Design review of a minibinder against an Ap4A hydrolase

The binder covered a surface made of a helix, part of a strand and several neighbouring loops on its target, a diadenosine tetraphosphate (Ap4A) hydrolase of the HIT family from Actinomycetes. Nothing here was measured: all structures and binding effects were computational predictions.

Target sequence: MALYTLLSVNVTGCLGCDLLAGRRELPGGVLHETTAWVVNHVVGPMNLGTLIVGPREHVVAMAELDDTAAAELGPLLRDAARVVETLCRPEQTYVCMWSHGRDARKHLHIAVQPVTAEVRARYGGLRSEQLQARMLADGDEPDVTEVERFCERARELFREITATPPGPVRRIKDDPGHDQPDTP

Starting binder, 67 residues: SKLSEEELKELLKFFEELLKKDKDKFIEVINKFMDNHPEEGDQFVNFVLESEDASSVMKSFVYFIFN

Co-folded model of the target and the binder:
């Protein structure tokens, strides 16, 4: 592999890179950034509240993450899931990276997706990948105005969470503060 | 072996028509294609993502499921 292929910082024609460079519209804008990562709302036919966590650099595979990116990812995915669960109150949060192809033009991306009762009823199947495939094949995109409003709330919540991390893990499936054995 | 540009265009037309006709069958057939023909699958994914003719639904499906 020639070195110049690995030096590309931003690849025109790659959706992730195009969104980061402003070559494609990103409804709701950037929700949160770290040194190595950017979080935004999904562009495409996935349900409202689905977040994409992607590296700032054009990275194709998990094994290519540098130490900074790797160290940041765990806390970032946890925080993204907390934002999604607070705002969407899903039955479950899917955190998925599907990777196929060997082309250098792919851009690593991780979806953090709220699966609500409504989403499960509409698209549910035997397995979680069936739900996502059915949703994508249906092609129903969230309303842009709703995405923009969600993103403003999500951005604010990211600031709050990262400034004052929550205490020990709590059950989020039910509203915090409910009388459940494992919830305060 | 590689698919020609014309073969890729024909494959796109096939999958776009199937997607419109029967979404569950589309999912079944495209998954089988990708499983059985990984090199041609990689070509198809890149072709779709760069294509002016591919529907936004097809691009999104390919991007999120196979990219």
């Amino acid at each position: 592999m020639a070195l110049y292929t690995l030096l590309s910082v931003n690849v025109t024609g790659c959706l992730g890179c195009d969104l980061l460079a402003g070559r494609r519209e990103l409804p709701g804008g950037v929700l949160h950034e770290t040194t190595a990562w950017v979080v935004n709302h999904v562009v495409g036919p996935m349900n409202l509240g689905t977040l994409i966590v992607g590296p700032r650099e054009h990275v194709v595979a998990m094994a290519e993450l540098d130490d900074t990116a790797a160290a940041e990812l765990g806390p970032l995915l946890r925080d993204a899931a907390r934002v999604v669960e607070t705002l969407c109150r899903p039955e479950q949060t899917y955190v998925c990276m599907w990777s196929h192809g060997r082309d250098a033009r792919k851009h690593l991306h991780i979806a953090v997706q709220p699966v609500t009762a409504e989403v499960r009823a509409r698209y549910g199947g035997l397995r979680s990948e069936q739900l996502q495939a059915r949703m994508l094949a249906d092609g129903d995109e969230p309303d842009v105005t709703e995405v923009e409003r969600f993103c403003e709330r999500a951005r604010e919540l990211f600031r709050e969470i990262t400034a004052t991390p929550p205490g020990p893990v709590r059950r989020i499936k039910d509203d915090p503060g409910h009388d459940q054995p494992d919830t305060p | 072996s590689k698919l020609s540009e014309e073969e890729l265009k024909e494959l796109l037309k096939f999958f776009e028509e199937l997607l419109k006709k029967d979404k569950d069958k589309f999912i079944e057939v495209i998954n089988k294609f990708m499983d059985n023909h990984p090199e041609e699958g990689d070509q198809f994914v890149n072709f779709v993502l760069e294509s002016e003719d591919a529907s936004s639904v097809m691009k999104s499906f390919v991007y999120f499921i196979f990219n």

The binder's second helix lay against the target helix around A133 to D138, its third faced the target loop around R102 to R105, and its fourth reached from target L15 and H109 across to L136. Each mutant was made from the best design so far, called the template.

F64Y changed a phenylalanine in the binder's fourth helix that sat against target V42, I52, H109 and L136. The computed call was that binding went up sharply, and the mutant became the template. The tyrosine kept those contacts, added target L15 and V43, and hydrogen-bonded to the V43 backbone. Binder D42 also gained a hydrogen bond to the backbone of target R102. The likely benefit was a hydroxyl that found a polar partner while the ring still filled a largely hydrophobic pocket.

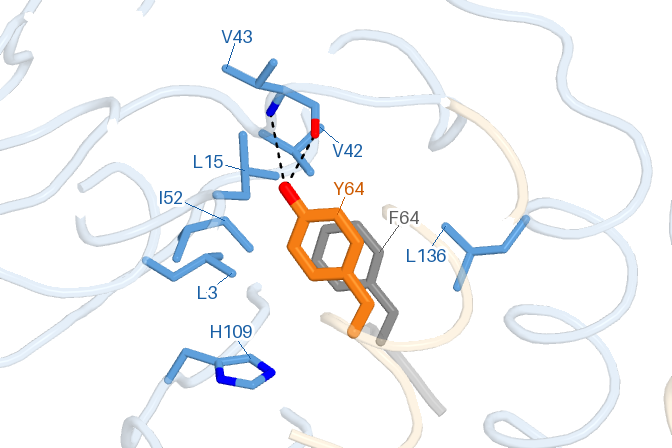
F64Y, with the old side chain in gray, the new one in orange, and target residues including L15, V42, V43, I52, H109 and L136 in blue. The close-ups each come from a single predicted structure, whose polar contacts are dashed; the description keeps to bonds found in a majority of the models.

F61L, a turn earlier in the same helix, replaced a ring that rested on target A133, L136 and A137. It left a much weaker binder in the prediction and was dropped. The mutant could not be placed reliably on the target, so its contacts offered no explanation. Possibly leucine was too small to cover the shallow surface formed by the alanines.

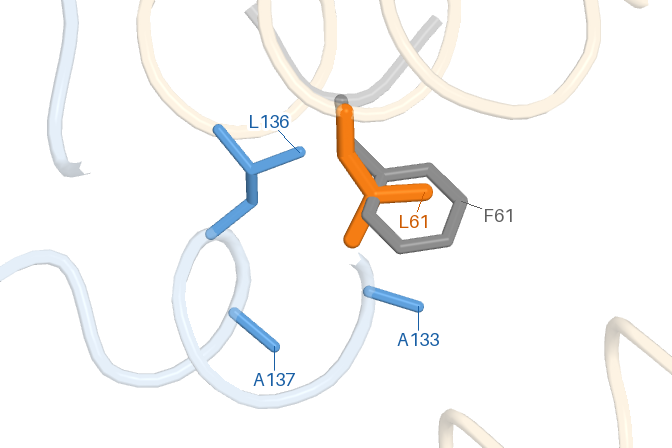
F61L beside target A133, L136 and A137.

Y64I put a branched aliphatic side chain in place of the tyrosine that filled the pocket and bonded to target V43. The model suggested that affinity ended far lower than before, and Y64 stayed. No dependable bound structure emerged, although losing both ring and hydroxyl was a plausible cause.

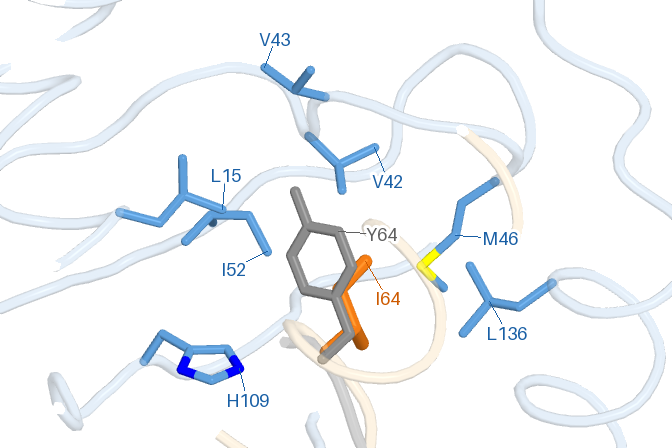
Y64I among target L15, V42, V43, M46, I52, H109 and L136.

K23Y altered a lysine in the second helix that lay against target A137 and D138. Predicted binding fell steeply, and the lysine was retained. The mutant's position on the target was too uncertain to interpret. A flexible, positive side chain may simply have suited the neighbourhood of acidic D138 better than a bulky ring.

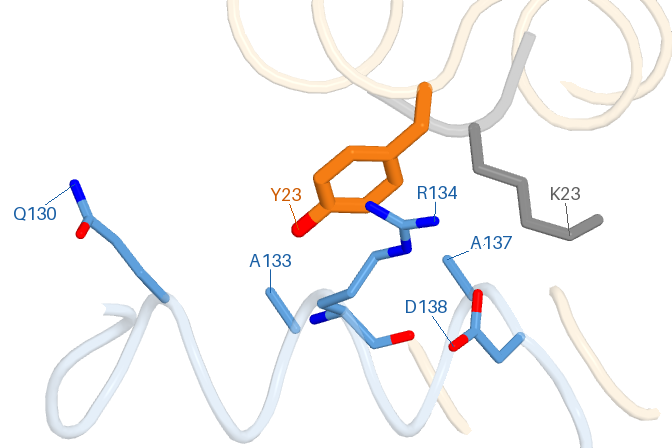
K23Y near target Q130, A133, R134, A137 and D138.

Y64Q offered a polar amide where the tyrosine had touched target L15, V42, V43, I52, H109 and L136. This left the binder weaker by prediction, so the template was unchanged. Glutamine touched only target M46 and L136 and made no bond to V43. Elsewhere, binder D42 lost its contacts with target G101 and the R102 backbone, while the backbone of binder F66 gained a hydrogen bond to target K106. A polar group was apparently not enough without a ring to fill the pocket and position it.

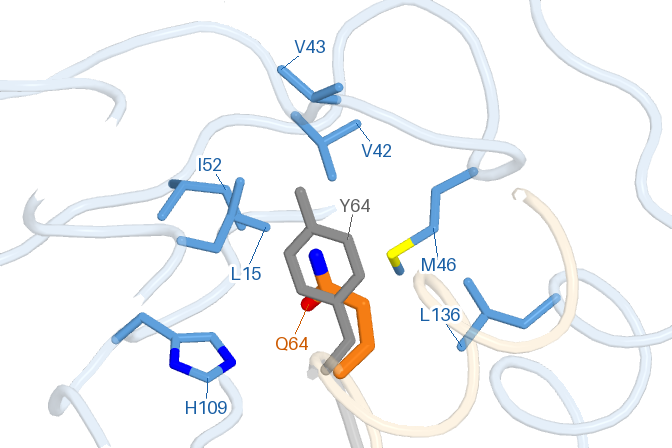
Y64Q with target L15, V42, V43, M46, I52, H109 and L136.

I65M lengthened a fourth-helix residue that touched target A133 and L136. The model put affinity higher than before, and M65 joined Y64 in the template. Methionine kept those neighbours and also reached target W98, E129 and Q132, while the backbone of binder F66 bonded to target K106. The flexible, unbranched chain probably entered space that isoleucine could not reach, and methionine generally sits well against aromatic rings.

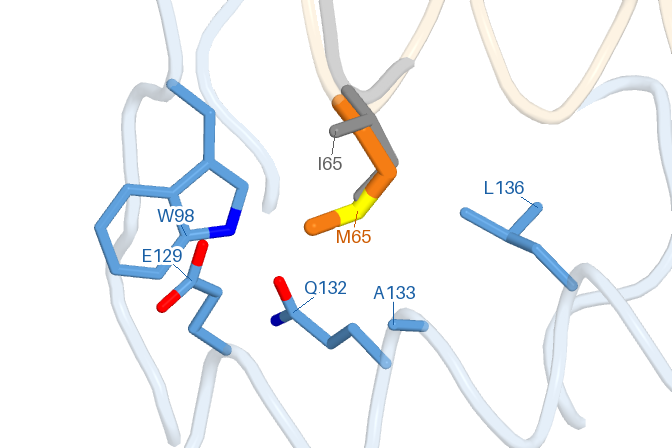
I65M with target W98, E129, Q132, A133 and L136.

Y64F, made on this new template, removed the hydroxyl from the tyrosine that bonded to the backbone of target V43. The prediction had binding down by a wide margin, and the tyrosine was kept. Phenylalanine still met target V42, I52, H109 and L136, but no longer V43. Binder F66 also lost its packing against target H100, while binder N46 gained packing against target D103. Together with the original F64Y, this pointed to the hydroxyl as important with either residue at position 65.

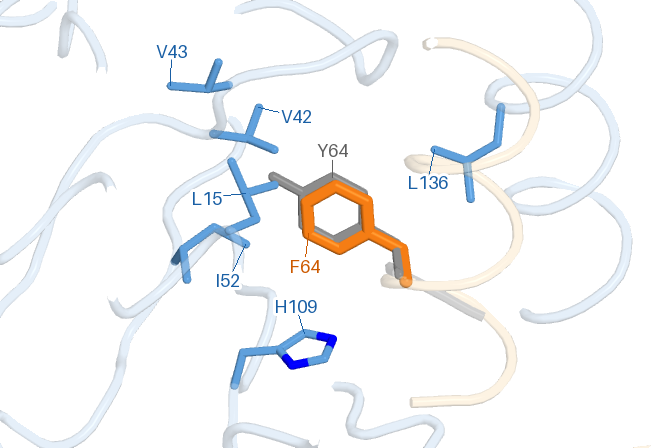
Y64F among target L15, V42, V43, I52, H109 and L136.

F66K placed a charge at the end of the fourth helix, where the phenylalanine leaned on target H100 and its backbone bonded to target K106 and the H100 backbone. The result was expected to be a far weaker binder and was set aside. No trustworthy binding arrangement was found. Loss of the ring may have been responsible, perhaps compounded by repulsion from target R105 and K106.

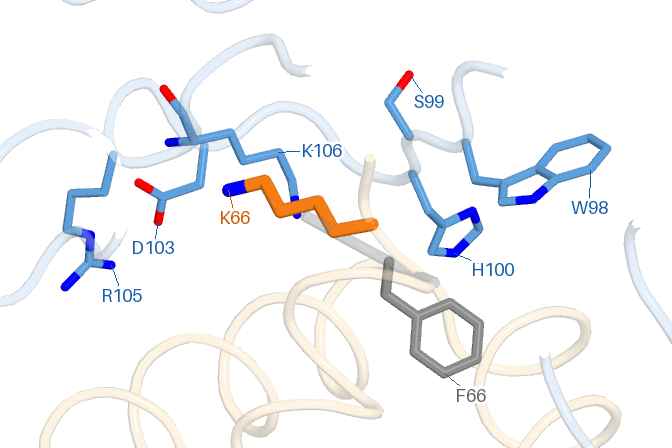
F66K laid onto the earlier design's pose, with target W98, S99, H100, D103, R105 and K106.

F66I exchanged the same ring against target H100 for a branched hydrophobic side chain. Modelled affinity came out far lower, and F66 remained. Isoleucine touched target R105 instead, and the backbone bonds to H100 and K106 were gone. Binder N46 switched its hydrogen bond from target D103 to R105, binder E50 lost its salt bridge to R105, and binder F61 lost target A133. With lysine also faring poorly, the position seemed to need the flat ring, and hydrophobicity alone did not suffice.

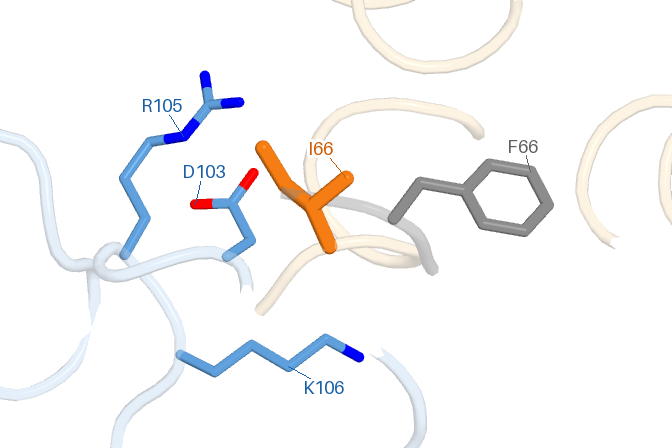
F66I, with the old binder laid onto the new pose, beside target D103, R105 and K106.

Y63M replaced a fourth-helix tyrosine that touched target L15 and H109, hydrogen-bonded to the backbone of target G16, and bonded through its own backbone to H109. The computed verdict was that binding went down, so the mutation was not kept. Methionine retained only L15. New contacts elsewhere, including a salt bridge from binder K23 to target D138, came with losses, including that between binder M65 and target W98. A ring was probably needed to span L15 and H109.

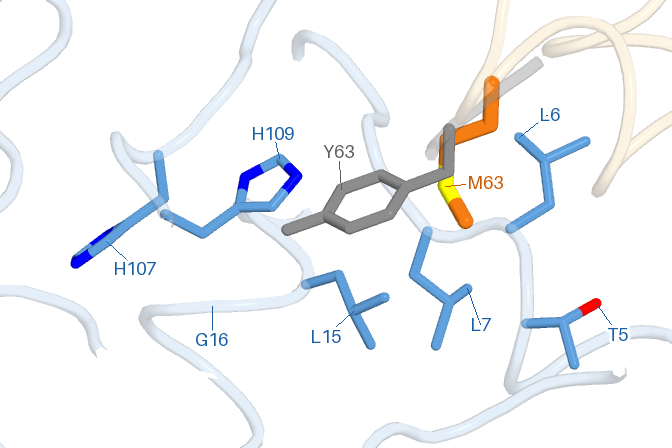
Y63M near target residues including L15, G16, H107 and H109.

Y63W put a larger ring in place of that tyrosine against target L15 and H109. It left a binder predicted to be about equally good, and the template kept Y63. Tryptophan touched target C14, L15, G16, H107 and H109 and preserved the backbone bond to H109, but lacked the hydrogen bond to G16. Either the broader packing compensated or that bond mattered little. Both rings held on to H109, which may explain their advantage over methionine.

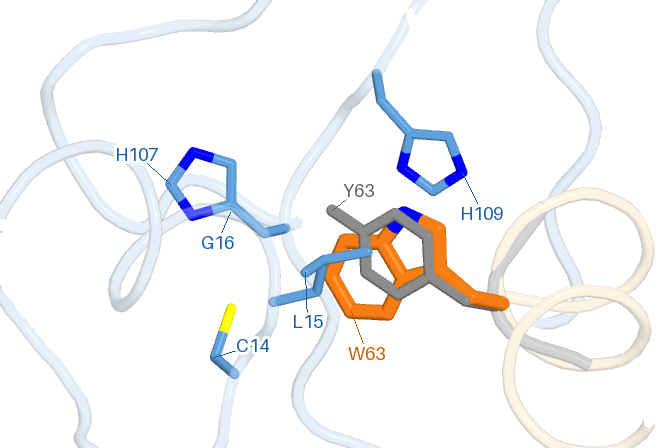
Y63W with target C14, L15, G16, H107 and H109.

I27M changed a second-helix isoleucine seated on target A133, R134 and A137. The model indicated lower affinity than before, and I27 stayed. Methionine kept A133 and R134 but lost A137, while binder Y64 picked up target M46. The compact, branched side chain seemed to fit this helix face more closely than a long one.

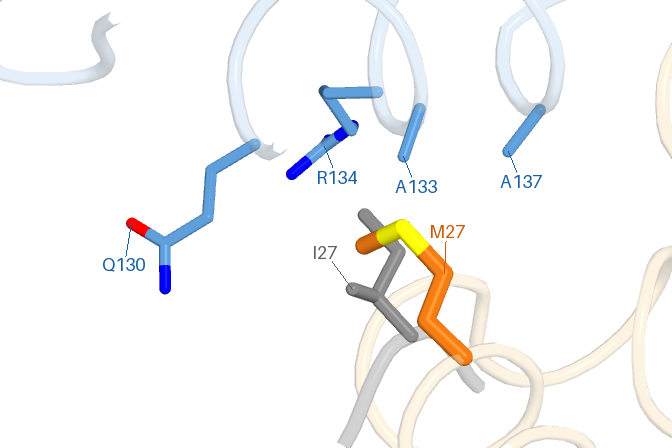
I27M against target Q130, A133, R134 and A137.

I27M/P38L combined that mutation, opposite target A133, R134 and A137, with replacement of a third-helix proline that only grazed target H100. Binding was predicted to go down, and neither mutation was carried forward. M27 again missed A137, and L38 remained at the fringe of H100. Since I27M had been unfavorable alone, it could account for the decline, which P38L did not rescue.

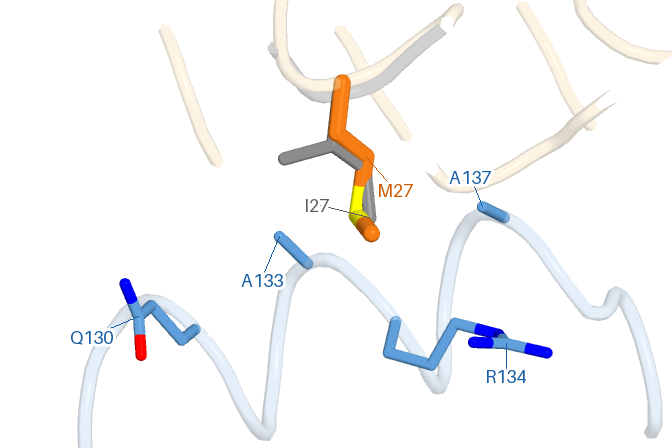
I27M in the I27M/P38L mutant, with target Q130, A133, R134 and A137.

D42N neutralized a third-helix aspartate that touched target G101, bonded to the R102 backbone and formed a salt bridge with K106. The binder came out about as strong in the prediction, and D42 was left in place. Asparagine made only a hydrogen bond to target K106. The charge apparently brought little net benefit, as is common for polar contacts that compete with water.

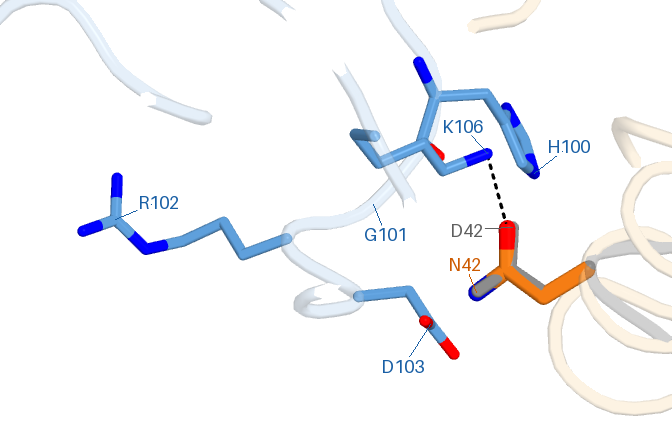
D42N beside target H100, G101, R102, D103 and K106.

E50G/M65I removed a third-helix glutamate that paired with target R105 and reverted the methionine that touched target W98, E129, Q132, A133 and L136. According to the model, affinity was lower than before, so the template stood. Glycine hardly reached R105, and isoleucine lost W98 and E129. The earlier I65M result suggested that the reversion could explain the drop, and any separate cost of E50G remained unknown.

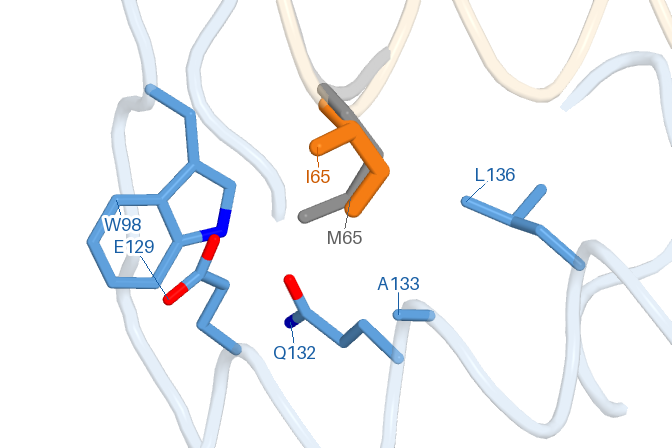
M65I in the E50G/M65I mutant, with target W98, E129, Q132, A133 and L136.

N31F/N67G changed a second-helix asparagine with no consistent target contact and the C-terminal asparagine, which rested on target K106. The predicted call was that binding went up, and both mutations entered the template. F31 settled against target E129 and A133, while G67 only brushed target W98, S99, H100, K106 and H109. Binder N46 and E50 gained packing with target D103 and R105 respectively, and binder F66 lost its backbone bond to K106. The ring may have extended coverage of the target helix, or glycine may have eased crowding at the terminus, but neither was tested alone.

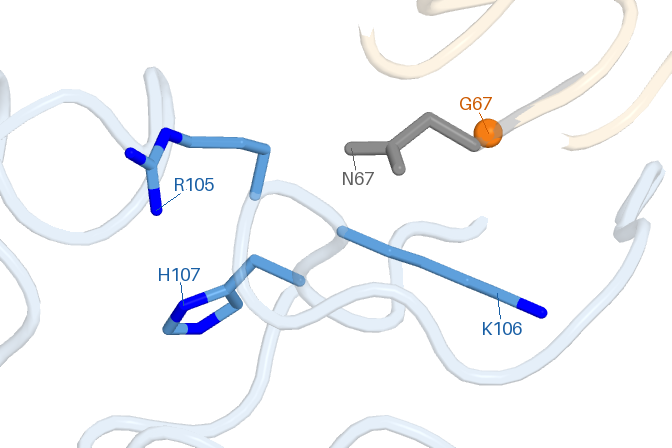
N67G in the N31F/N67G mutant, with target R105, K106 and H107.

S60Y enlarged a fourth-helix serine that touched only target P45. It left a stronger binder by prediction and was adopted. Tyrosine lay across target L15, R24, V43, G44 and P45 and hydrogen-bonded to R24. It probably helped by covering loop surface that serine had left open while giving its hydroxyl a partner.

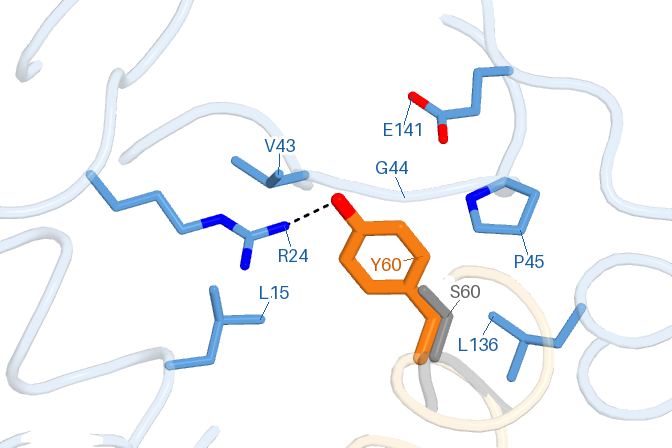
S60Y with target residues including L15, R24, V43, G44 and P45.

The best design overall was N31F/S60Y/F64Y/I65M/N67G. It was predicted to bind far better than the starting binder, and its interface was modelled with confidence.

Final sequence: SKLSEEELKELLKFFEELLKKDKDKFIEVIFKFMDNHPEEGDQFVNFVLESEDASSVMKYFVYYMFG

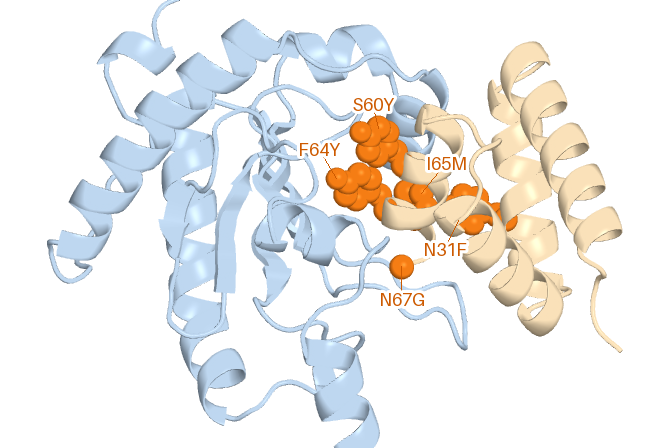
The whole final complex, with the target in pale blue, the binder in pale orange and the side chains that differ from the start as orange spheres.

For this target, the predictions favored an interface carried by large, mostly aromatic side chains on the binder's fourth helix. Position 64 called for tyrosine, with its ring in the pocket of target V42, I52, H109 and L136 and its hydroxyl on the V43 backbone. Tyrosine was also preferred at 60, reaching target R24, and either tyrosine or tryptophan served at 63 against target L15 and H109. Phenylalanine was favored at 61 on the target helix and at 66 beside target H100, as was methionine at 65, extending toward target W98.

On the binder's second helix, the predictions favored K23 and a compact I27, with F31 supported only in combination with G67 at the terminus. The charge at binder position 42 appeared dispensable. The changes they argued against were removing the hydroxyl at 64, replacing the rings at 61, 63, 64 or 66 with the nonaromatic residues tried, and putting tyrosine at 23 or methionine at 27.